Q: The target is a restriction endonuclease type IV Mrr domain-containing protein from Clostridia: MGEVTRILAALKTVRPSPTCEEYDLHHLVAQALEKAGIPFTHEAHLEKGARIDFLAGTIGIEVKKRAARATIMKQIGRYLDSASVSCLIVATRHGVDLPAKLHGKPVYTVCLSRNWGIAI

The starting antibody Fv, numbered sequentially along each chain, is: VH: EVQLVESGGGLVQPGGSLRLSCVASGFTFSDYGFNWVRQAPGKGLEWLSYIDDDSRDIYYADSVKGRFTISRDNAKNSMYLQMNSLRAEDTAVYYCVRDLPLETELTEEDTEDSWGQGTLVTVSS VL: DIVMTQSPLSLPVTPGEPASISCRSSQSFGPTLAKFIDWYLQKPGQSPQLLIYLLSKRASGVPDRFSGSGSGTDFTLKISRVEAEDVGVYYCMQAYDNPTFGQGTRLEIK

Modelled complex:
């Protein structure tokens, strides 16, 4: 969908400082989505007590300072099992290597620190 | 150098409680998640629990879920394991382990040896 | 839970010769997911230490005689030339779901 492309473009404008904590990243992402005119729910509730950082329509967005090695696939699998989520964007400070599809739904990744290399 | 020091192990009766602590130094504690891993005498390794850098994502092995609680205090560079309803099968050396982040490019510091020395918990009548 | 099964469980090796440790998972991994395989060494009297992460990458300070590989359900740690300091118990681990370790392979000098 073109909406995923719009969200990815908005996320590429986020420029986190080296000292940003995860909650600071949430604010920067919210600001980027608002500036792009993308409606969203922050801390959206899903089935079985799951809560995803952002939900824009059916596009889930999870924002992490660092992705957990031990449990990341379980976490994102749980989000993708929700009927409310058609695909997932995982935005991390540093690059991660996740499968492009999980549980039959697309997974996208964004490396937020790489955004500093993009002209403003 | 990364250092992780566990404490709080000891002898406890079945049904009792114990709280383990792990104090970290030599790195930015708040940048990392942490695990508890145990090793029963003469046995292999068993992962128990994970907590991420801001305590938003917490996971437990089925063997300890509902009895053990992981927590952290970033201001004190410390992680904890509250163990309740202890059983003889919980007898083990308990290790504090700094999580290896899931990045495509890790620094040398990120991959440095990151296990504590362990603390022994003995659950015995 | 994903079960990791190591073989052999005991591995006597002559110094200077190669060694190979197999780890098999109860669940098949595609190429991207196979990257969630780590290897640890526990030397006698010590805590475990990371050797290999993300299937094939060496941790800090690990000599290049150690290599990891694999796909599907089958993963391998290779030591090109065993040295006396390599004695200990080797564990594979998957981090795709809640982490689980293999039962360990004891490497000994014969």
């Amino acid at each position: 969908m073109g909406e995923v492309t719009r969200i990815l473009a908005a996320l590429k404008t986020v420029r986190p400082s080296p000292t940003c904590e995860e909650y600071d990243l949430h604010h920067l992402v919210a600001q980027a989505l608002e500036k792009a005119g993308i409606p969203f729910t922050h801390e959206a509730h899903l089935e079985k007590g799951a809560r995803i950082d952002f939900l824009a329509g059916t596009i889930g967005i999870e924002v992490k300072k660092r992705a957990a090695r031990a449990t990341i696939m379980k976490q994102i699998g749980r989000y993708l099992d929700s009927a409310s989520v058609s695909c997932l964007i995982v935005a991390t400070r540093h690059g991660v290597d996740l499968p492009a599809k999980l549980h039959g739904k697309p997974v996208y990744t964004v490396c937020l620190s790489r955004n500093w290399g993009i002209a403003i | 150098e990364v250092q992780l020091v566990e404490s709080g192990g000891g002898l406890v009766q079945p049904g009792g409680s114990l709280r383990l602590s792990c104090v970290a130094s030599g790195f930015t504690f708040s940048d990392y998640g942490f695990n508890w891993v145990r090793q029963a005498p003469g046995k292999g390794l068993e992962w128990l629990s994970y907590i991420d850098d801001d305590s938003r994502d917490i996971y437990y092995a089925d063997s300890v879920k509902g009895r053990f609680t992981i927590s952290r205090d970033n201001a004190k560079n410390s992680m904890y394991l509250q163990m309740n309803s202890l059983r003889a099968e919980d007898t083990a050396v308990y290790y504090c382990v700094r999580d290896l982040p899931l990045e495509t490019e890790l620094t040398e510091e990120d991959t440095e040896d990151s296990w504590g020395q362990g603390t022994l918990v003995t659950v015995s009548s | 839970d994903i079960v990791m099964t190591q073989s052999p469980l005991s591995l006597p090796v002559t110094p200077g010769e190669p060694a190979s440790i197999s780890c098999r998972s109860s669940q098949s991994f595609g190429p991207t997911l196979a990257k969630f395989i780590d290897w640890y060494l526990q030397k006698p009297g010590q805590s475990p230490q990371l050797l290999i992460y993300l299937l094939s990458k060496r941790a800090s300070g690990v000599p290049d005689r150690f290599s990891g590989s694999g796909s599907g359900t089958d993963f391998t740690l290779k030591i090109s030339r065993v040295e006396a300091e390599d004695v200990g118990v080797y564990y594979c681990m998957q981090a795709y779901d809640n982490p689980t370790f293999g039962q360990g392979t004891r490497l000994e000098i014969k």

All structures and binding outcomes here are computed predictions, with no experimental measurement behind them.

What happens with H:Ser30Gln and H:Asp99Met in the heavy chain?

A: The pair is predicted to diminish binding. The H:Ser30 backbone originally hydrogen-bonds to target Lys65, and H:Asp99 to the backbone of target Arg69. Methionine cannot replace that polar side chain, a possible cause, but the variant has no reliable pose to inspect. The start remains the running best.

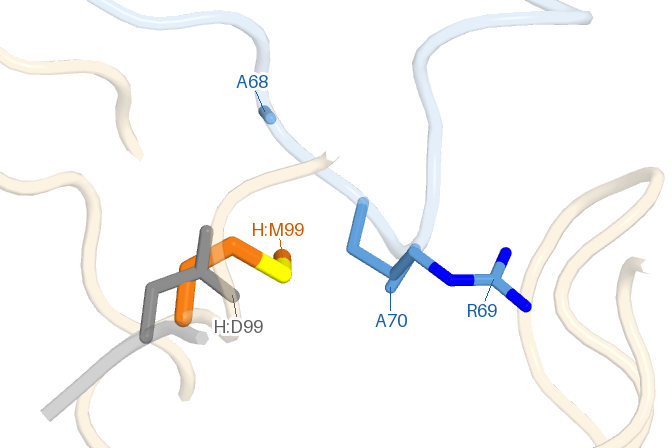
H:Asp99Met near target Ala68, Arg69 and Ala70, with the old side chain gray, the new one orange and the target blue. These views use one predicted model apiece and draw its polar contacts as dashes; a bond that most other predictions lack is treated as absent in the text.

Q: What about H:Leu102Phe?

A: It is predicted to boost binding greatly and becomes the running best. Phenylalanine keeps leucine's backbone hydrogen bond with target Ala67 and its packing against Ala67, Arg69 and Ile72, and also reaches Val96. The larger ring probably fills this mostly nonpolar patch better, outweighing two salt bridges lost elsewhere.

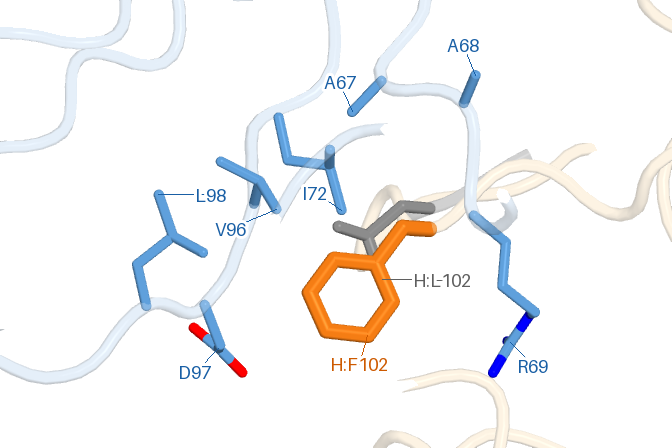
H:Leu102Phe among target Ala67, Arg69, Ile72 and Val96.

Q: And L:Leu54Thr with L:Asn98Arg, in the light chain?

A: This step is predicted to diminish binding and is dropped. Threonine hydrogen-bonds to target Arg69, which leucine only grazes. Arginine, however, replaces a hydrogen bond to target Lys74 with a nearby positive charge, and repulsion may outweigh the gain.

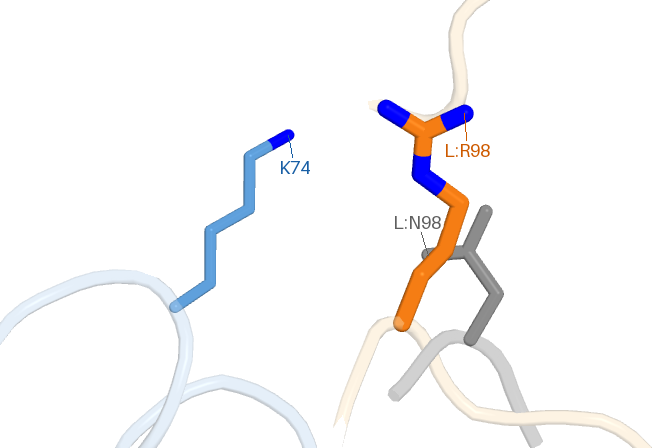
L:Asn98Arg beside target Lys74.

Q: How do H:Asp99Glu, H:Glu103Asp and L:Thr32Glu fare?

A: They are predicted to diminish binding sharply, leaving no trustworthy pose. In the running best, H:Asp99 bonds to target Arg69, H:Glu103 lies against target Arg66, Ala67 and His94, and L:Thr32 against target Asp97, Leu98 and Pro99. Glutamate beside that aspartate could be repelled, though no mutation is isolated.

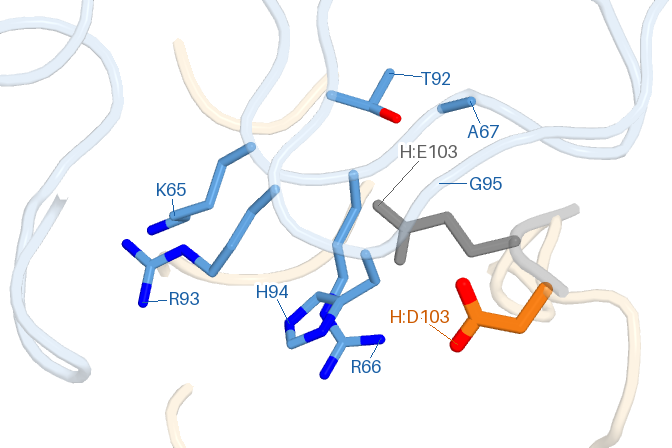
H:Glu103Asp near target Arg66, Ala67 and His94.

Q: What do H:Thr104Trp, L:Leu33His and L:Asp38Lys do?

A: The trio is predicted to diminish binding severely, and its placement is uncertain. At stake are H:Thr104's backbone bond with target Gly95, L:Leu33's packing against target Met73 and Pro99, and L:Asp38's salt bridge with target Arg69. Charge reversal is a plausible cause, as are added bulk and polarity.

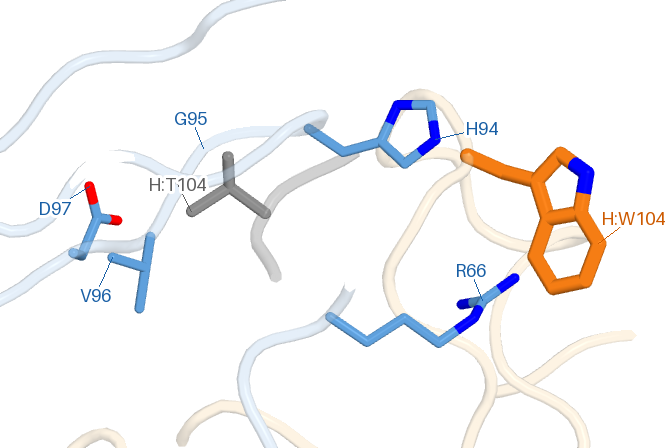
H:Thr104Trp overlaid on the earlier pose, near target Gly95, Val96 and Asp97.

Q: What about H:Glu103Asp with L:Ala95Ser?

A: Together they are predicted to boost binding, and both carry forward. The shorter aspartate keeps glutamate's packing and adds a hydrogen bond to target Ala67's backbone, while serine, like alanine, rests against target Arg69. The H:Leu100 and H:Pro101 backbones gain bonds to that arginine, suggesting a better-seated loop, although H:Phe102 loses target Ile72.

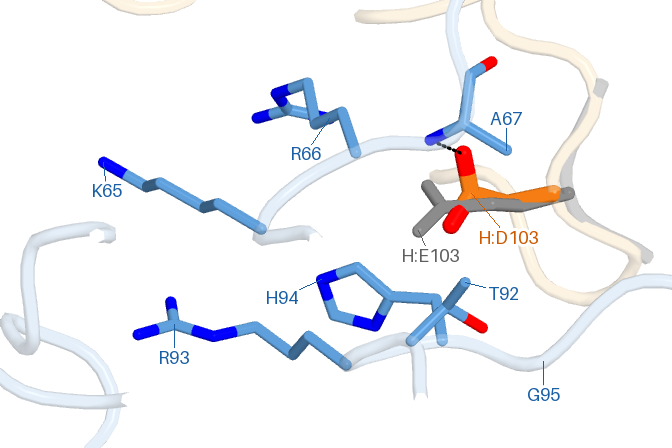
H:Glu103Asp beside target Arg66, Ala67 and His94.

Q: And H:Glu105Trp with L:Phe36Ile?

A: These are predicted to diminish binding greatly, with no dependable pose. Tryptophan cannot keep glutamate's salt bridge to target Arg114, and isoleucine may cover target Arg69, Ile72 and Met73 less well than the ring does. Either could matter.

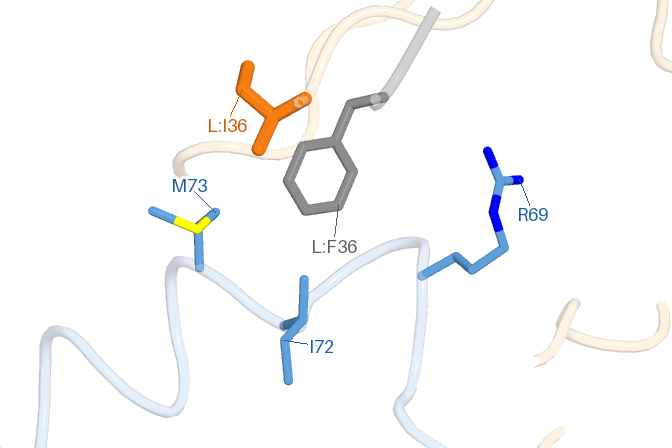
L:Phe36Ile near target Arg69, Ile72 and Met73.

Q: How does L:Leu33Phe fare?

A: It is predicted to diminish binding, so leucine stays. Leucine nestles against target Met73 and Pro99, whereas phenylalanine holds no lasting contact, and neighboring L:Thr32 loses target Asp97. Shape seems to count here as well as hydrophobicity.

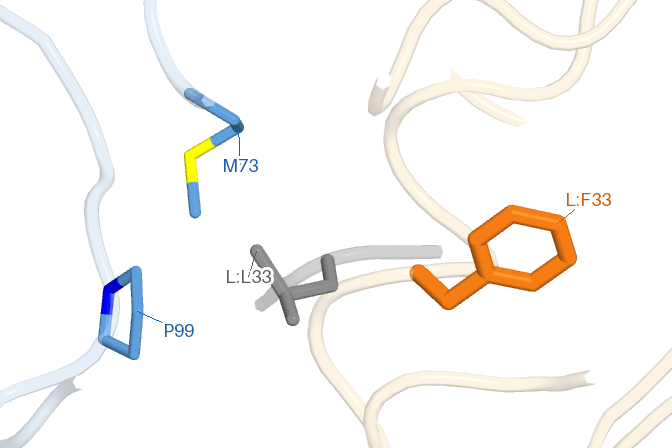
L:Leu33Phe near target Met73 and Pro99.

Q: What comes of H:Asp99Glu with L:Thr32Val?

A: This step is predicted to boost binding and gives a new running best. The longer glutamate keeps the bond to target Arg69's backbone, adds one to Ala70's and packs against Ala68 and Arg69. Valine preserves threonine's contacts with target Asp97, Leu98 and Pro99, perhaps suiting the nonpolar pair better. Credit cannot be divided, but L:Thr32Glu now looks the likeliest liability in its earlier trio.

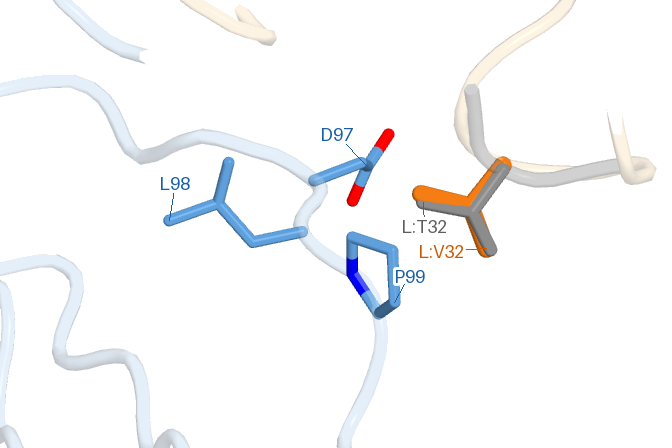
L:Thr32Val beside target Asp97, Leu98 and Pro99.

Q: What about H:Phe102Leu with H:Asp110Glu?

A: Predicted binding is about unchanged, and neither is kept. Leucine now matches the ring's contacts, including target Val96, and glutamate retains aspartate's salt bridge to target Arg66. The ring may matter less in this background, or the mutations may offset each other.

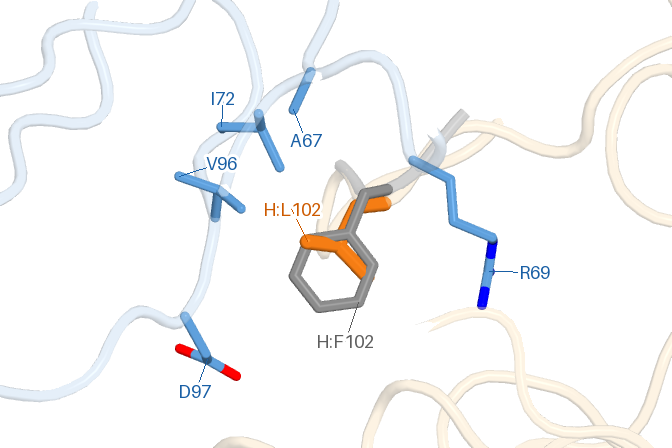
H:Phe102Leu among target Ala67, Arg69 and Val96.

Q: And L:Ser95Glu with L:Tyr96Leu?

A: They are predicted to diminish binding steeply. Glutamate trades serine's hydrogen bond to target Arg69 for a salt bridge, and leucine touches target Met73 as tyrosine does. These contacts do not explain the drop.

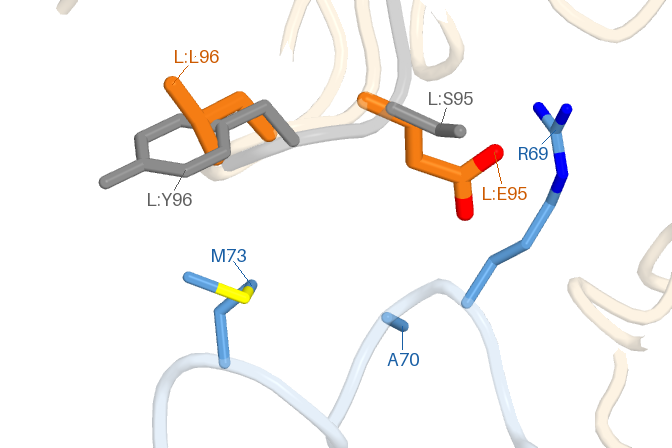
L:Ser95Glu and L:Tyr96Leu near target Arg69, Ala70 and Met73.

Q: What does H:Thr107Ser do?

A: It is predicted to leave binding much the same, so the running best stands. Neither residue steadily contacts the target, which may be why losing a methyl group matters little.

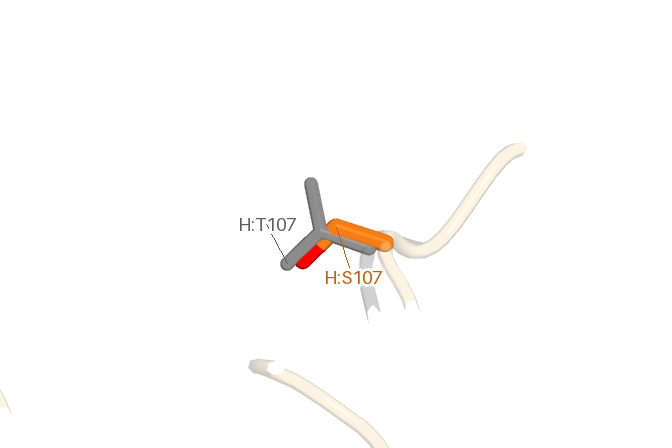
H:Thr107Ser, with no target residue close enough to draw.

Q: How about H:Tyr50Ile, H:Asp103Tyr and H:Thr104Tyr?

A: The combination is predicted to diminish binding greatly. Both new tyrosines touch more target residues, but isoleucine loses target Thr71. Elsewhere, H:Asp110 loses its bridge to target Arg66, L:Ser95 its bond to target Arg69, and L:Leu33 its contact with target Met73. The bulky rings may unsettle the surrounding interface.

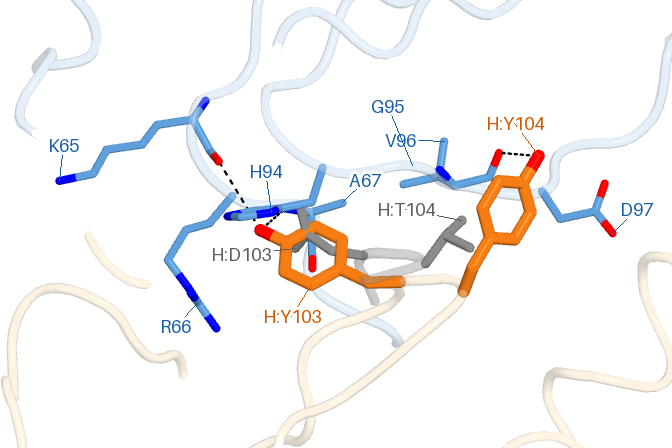
H:Asp103Tyr and H:Thr104Tyr near target Arg66, His94 and Val96.

Q: What follows from H:Asp57Tyr, H:Phe102Leu and H:Asp103Asn?

A: They are predicted to diminish binding severely, and no convincing pose emerges. Beforehand, H:Asp57 touches target Thr71, while H:Phe102 and H:Asp103 both bond to target Ala67. Since leucine appears tolerated earlier, tyrosine's bulk or the charge lost beside target Arg66 seems more suspect.

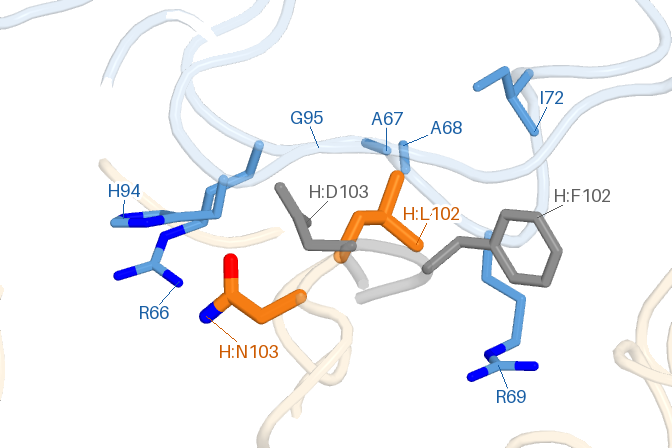
H:Phe102Leu and H:Asp103Asn overlaid on the earlier pose, near target Arg66, Ala67 and Arg69.

Q: And H:Asp31Lys, H:Asp103Phe and H:Glu105Met?

A: This set is predicted to diminish binding sharply. Lysine forfeits a salt bridge to target Lys65 and brings positive charge near Arg66. Phenylalanine loses the hydrogen bond to target Ala67, and methionine merely brushes target His94, where glutamate makes a backbone bond. All three losses may contribute.

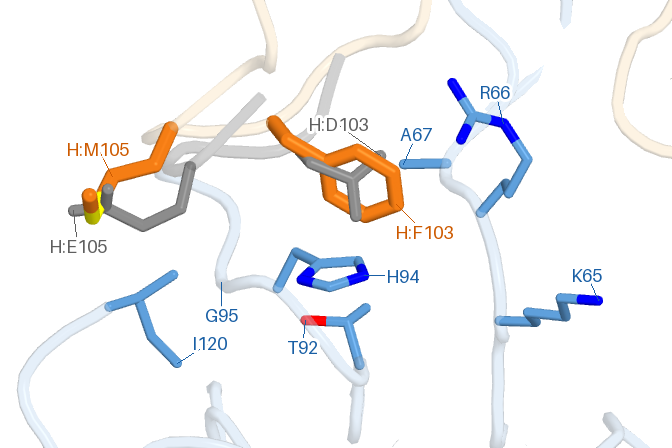
H:Asp103Phe and H:Glu105Met near target Arg66, Ala67, His94 and Ile120.

Q: What about H:Glu105Asn, H:Thr107Ser and H:Asp110Glu?

A: They are predicted to boost binding, and all join the running best. Asparagine keeps the backbone pairing with target His94, adding packing and another hydrogen bond there. Serine makes no steady contact. H:Glu110 maintains the bridge to target Arg66, which gains bonds from H:Asp31 and H:Tyr32. These additions plausibly help, though no single mutation can be credited.

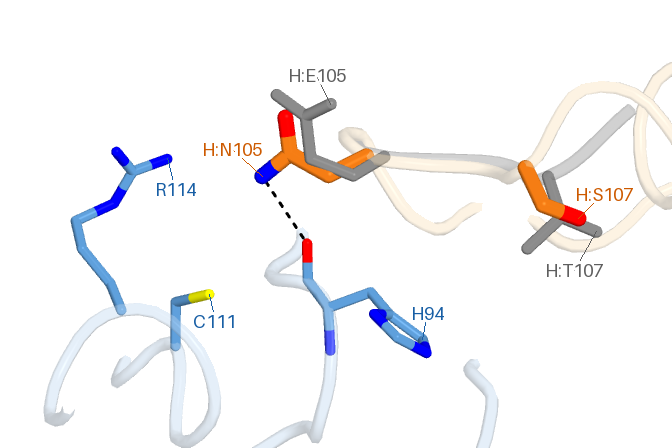
H:Glu105Asn and H:Thr107Ser with target His94, Cys111 and Arg114.

Q: How does H:Leu100Phe fare?

A: It is predicted to diminish binding greatly and is dropped. The backbone bond to target Arg69 survives, but leucine's packing there disappears, as does H:Asn105's backbone pairing with target His94. The ring may shift the loop.

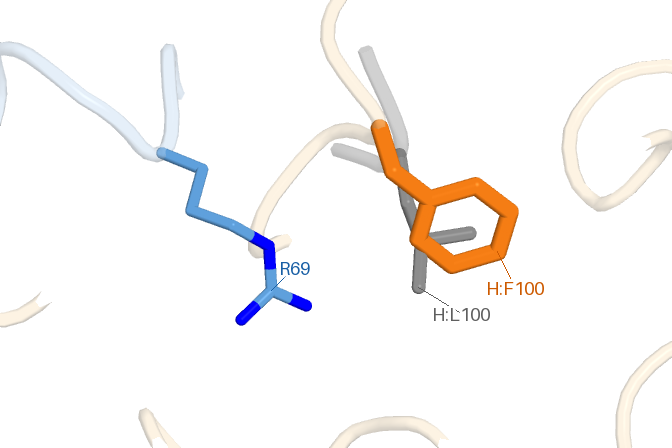
H:Leu100Phe beside target Arg69.

Q: Which design comes out best?

A: It carries H:Asp99Glu, H:Leu102Phe, H:Glu103Asp, H:Glu105Asn, H:Thr107Ser, H:Asp110Glu, L:Thr32Val and L:Ala95Ser, together predicted to boost binding greatly over the start: VH: EVQLVESGGGLVQPGGSLRLSCVASGFTFSDYGFNWVRQAPGKGLEWLSYIDDDSRDIYYADSVKGRFTISRDNAKNSMYLQMNSLRAEDTAVYYCVRELPFDTNLSEEETEDSWGQGTLVTVSS VL: DIVMTQSPLSLPVTPGEPASISCRSSQSFGPVLAKFIDWYLQKPGQSPQLLIYLLSKRASGVPDRFSGSGSGTDFTLKISRVEAEDVGVYYCMQSYDNPTFGQGTRLEIK

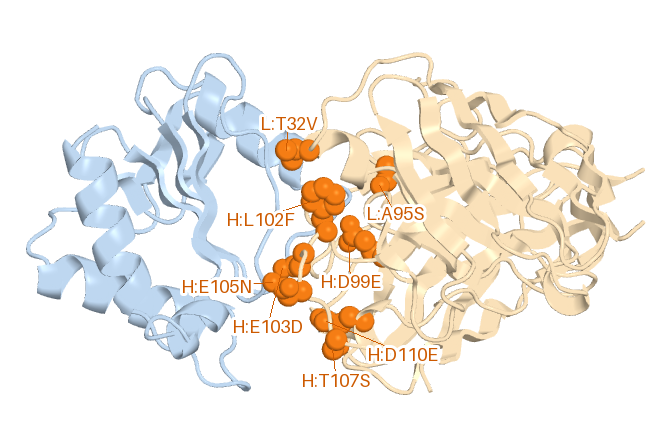
The final complex, with the target pale blue, the binder pale orange and mutated side chains as orange spheres.

Q: What does this target want from a binder?

A: The predictions favor surrounding target Arg69 with an acid at L:Asp38, a small polar residue at L:Ser95, and packing from H:Leu100, H:Phe102 and L:Phe36. They favor acids at H:Asp31 and H:Glu110 facing the target's basic Lys65 and Arg66 patch. Hydrogen bonds to the target backbone come from the polar side chains of H:Glu99, H:Asp103 and H:Asn105 and the backbone of H:Thr104. Modest aliphatic residues, L:Val32 and L:Leu33, suit the surface around target Pro99.

They disfavor like charges across the interface and extra bulk in place of H:Leu100 or L:Leu33. Aromatics replacing H:Asp103, H:Thr104 or H:Asn105 also look unfavorable, though they appear only alongside other mutations. Only at H:Phe102 is a new ring predicted to boost binding.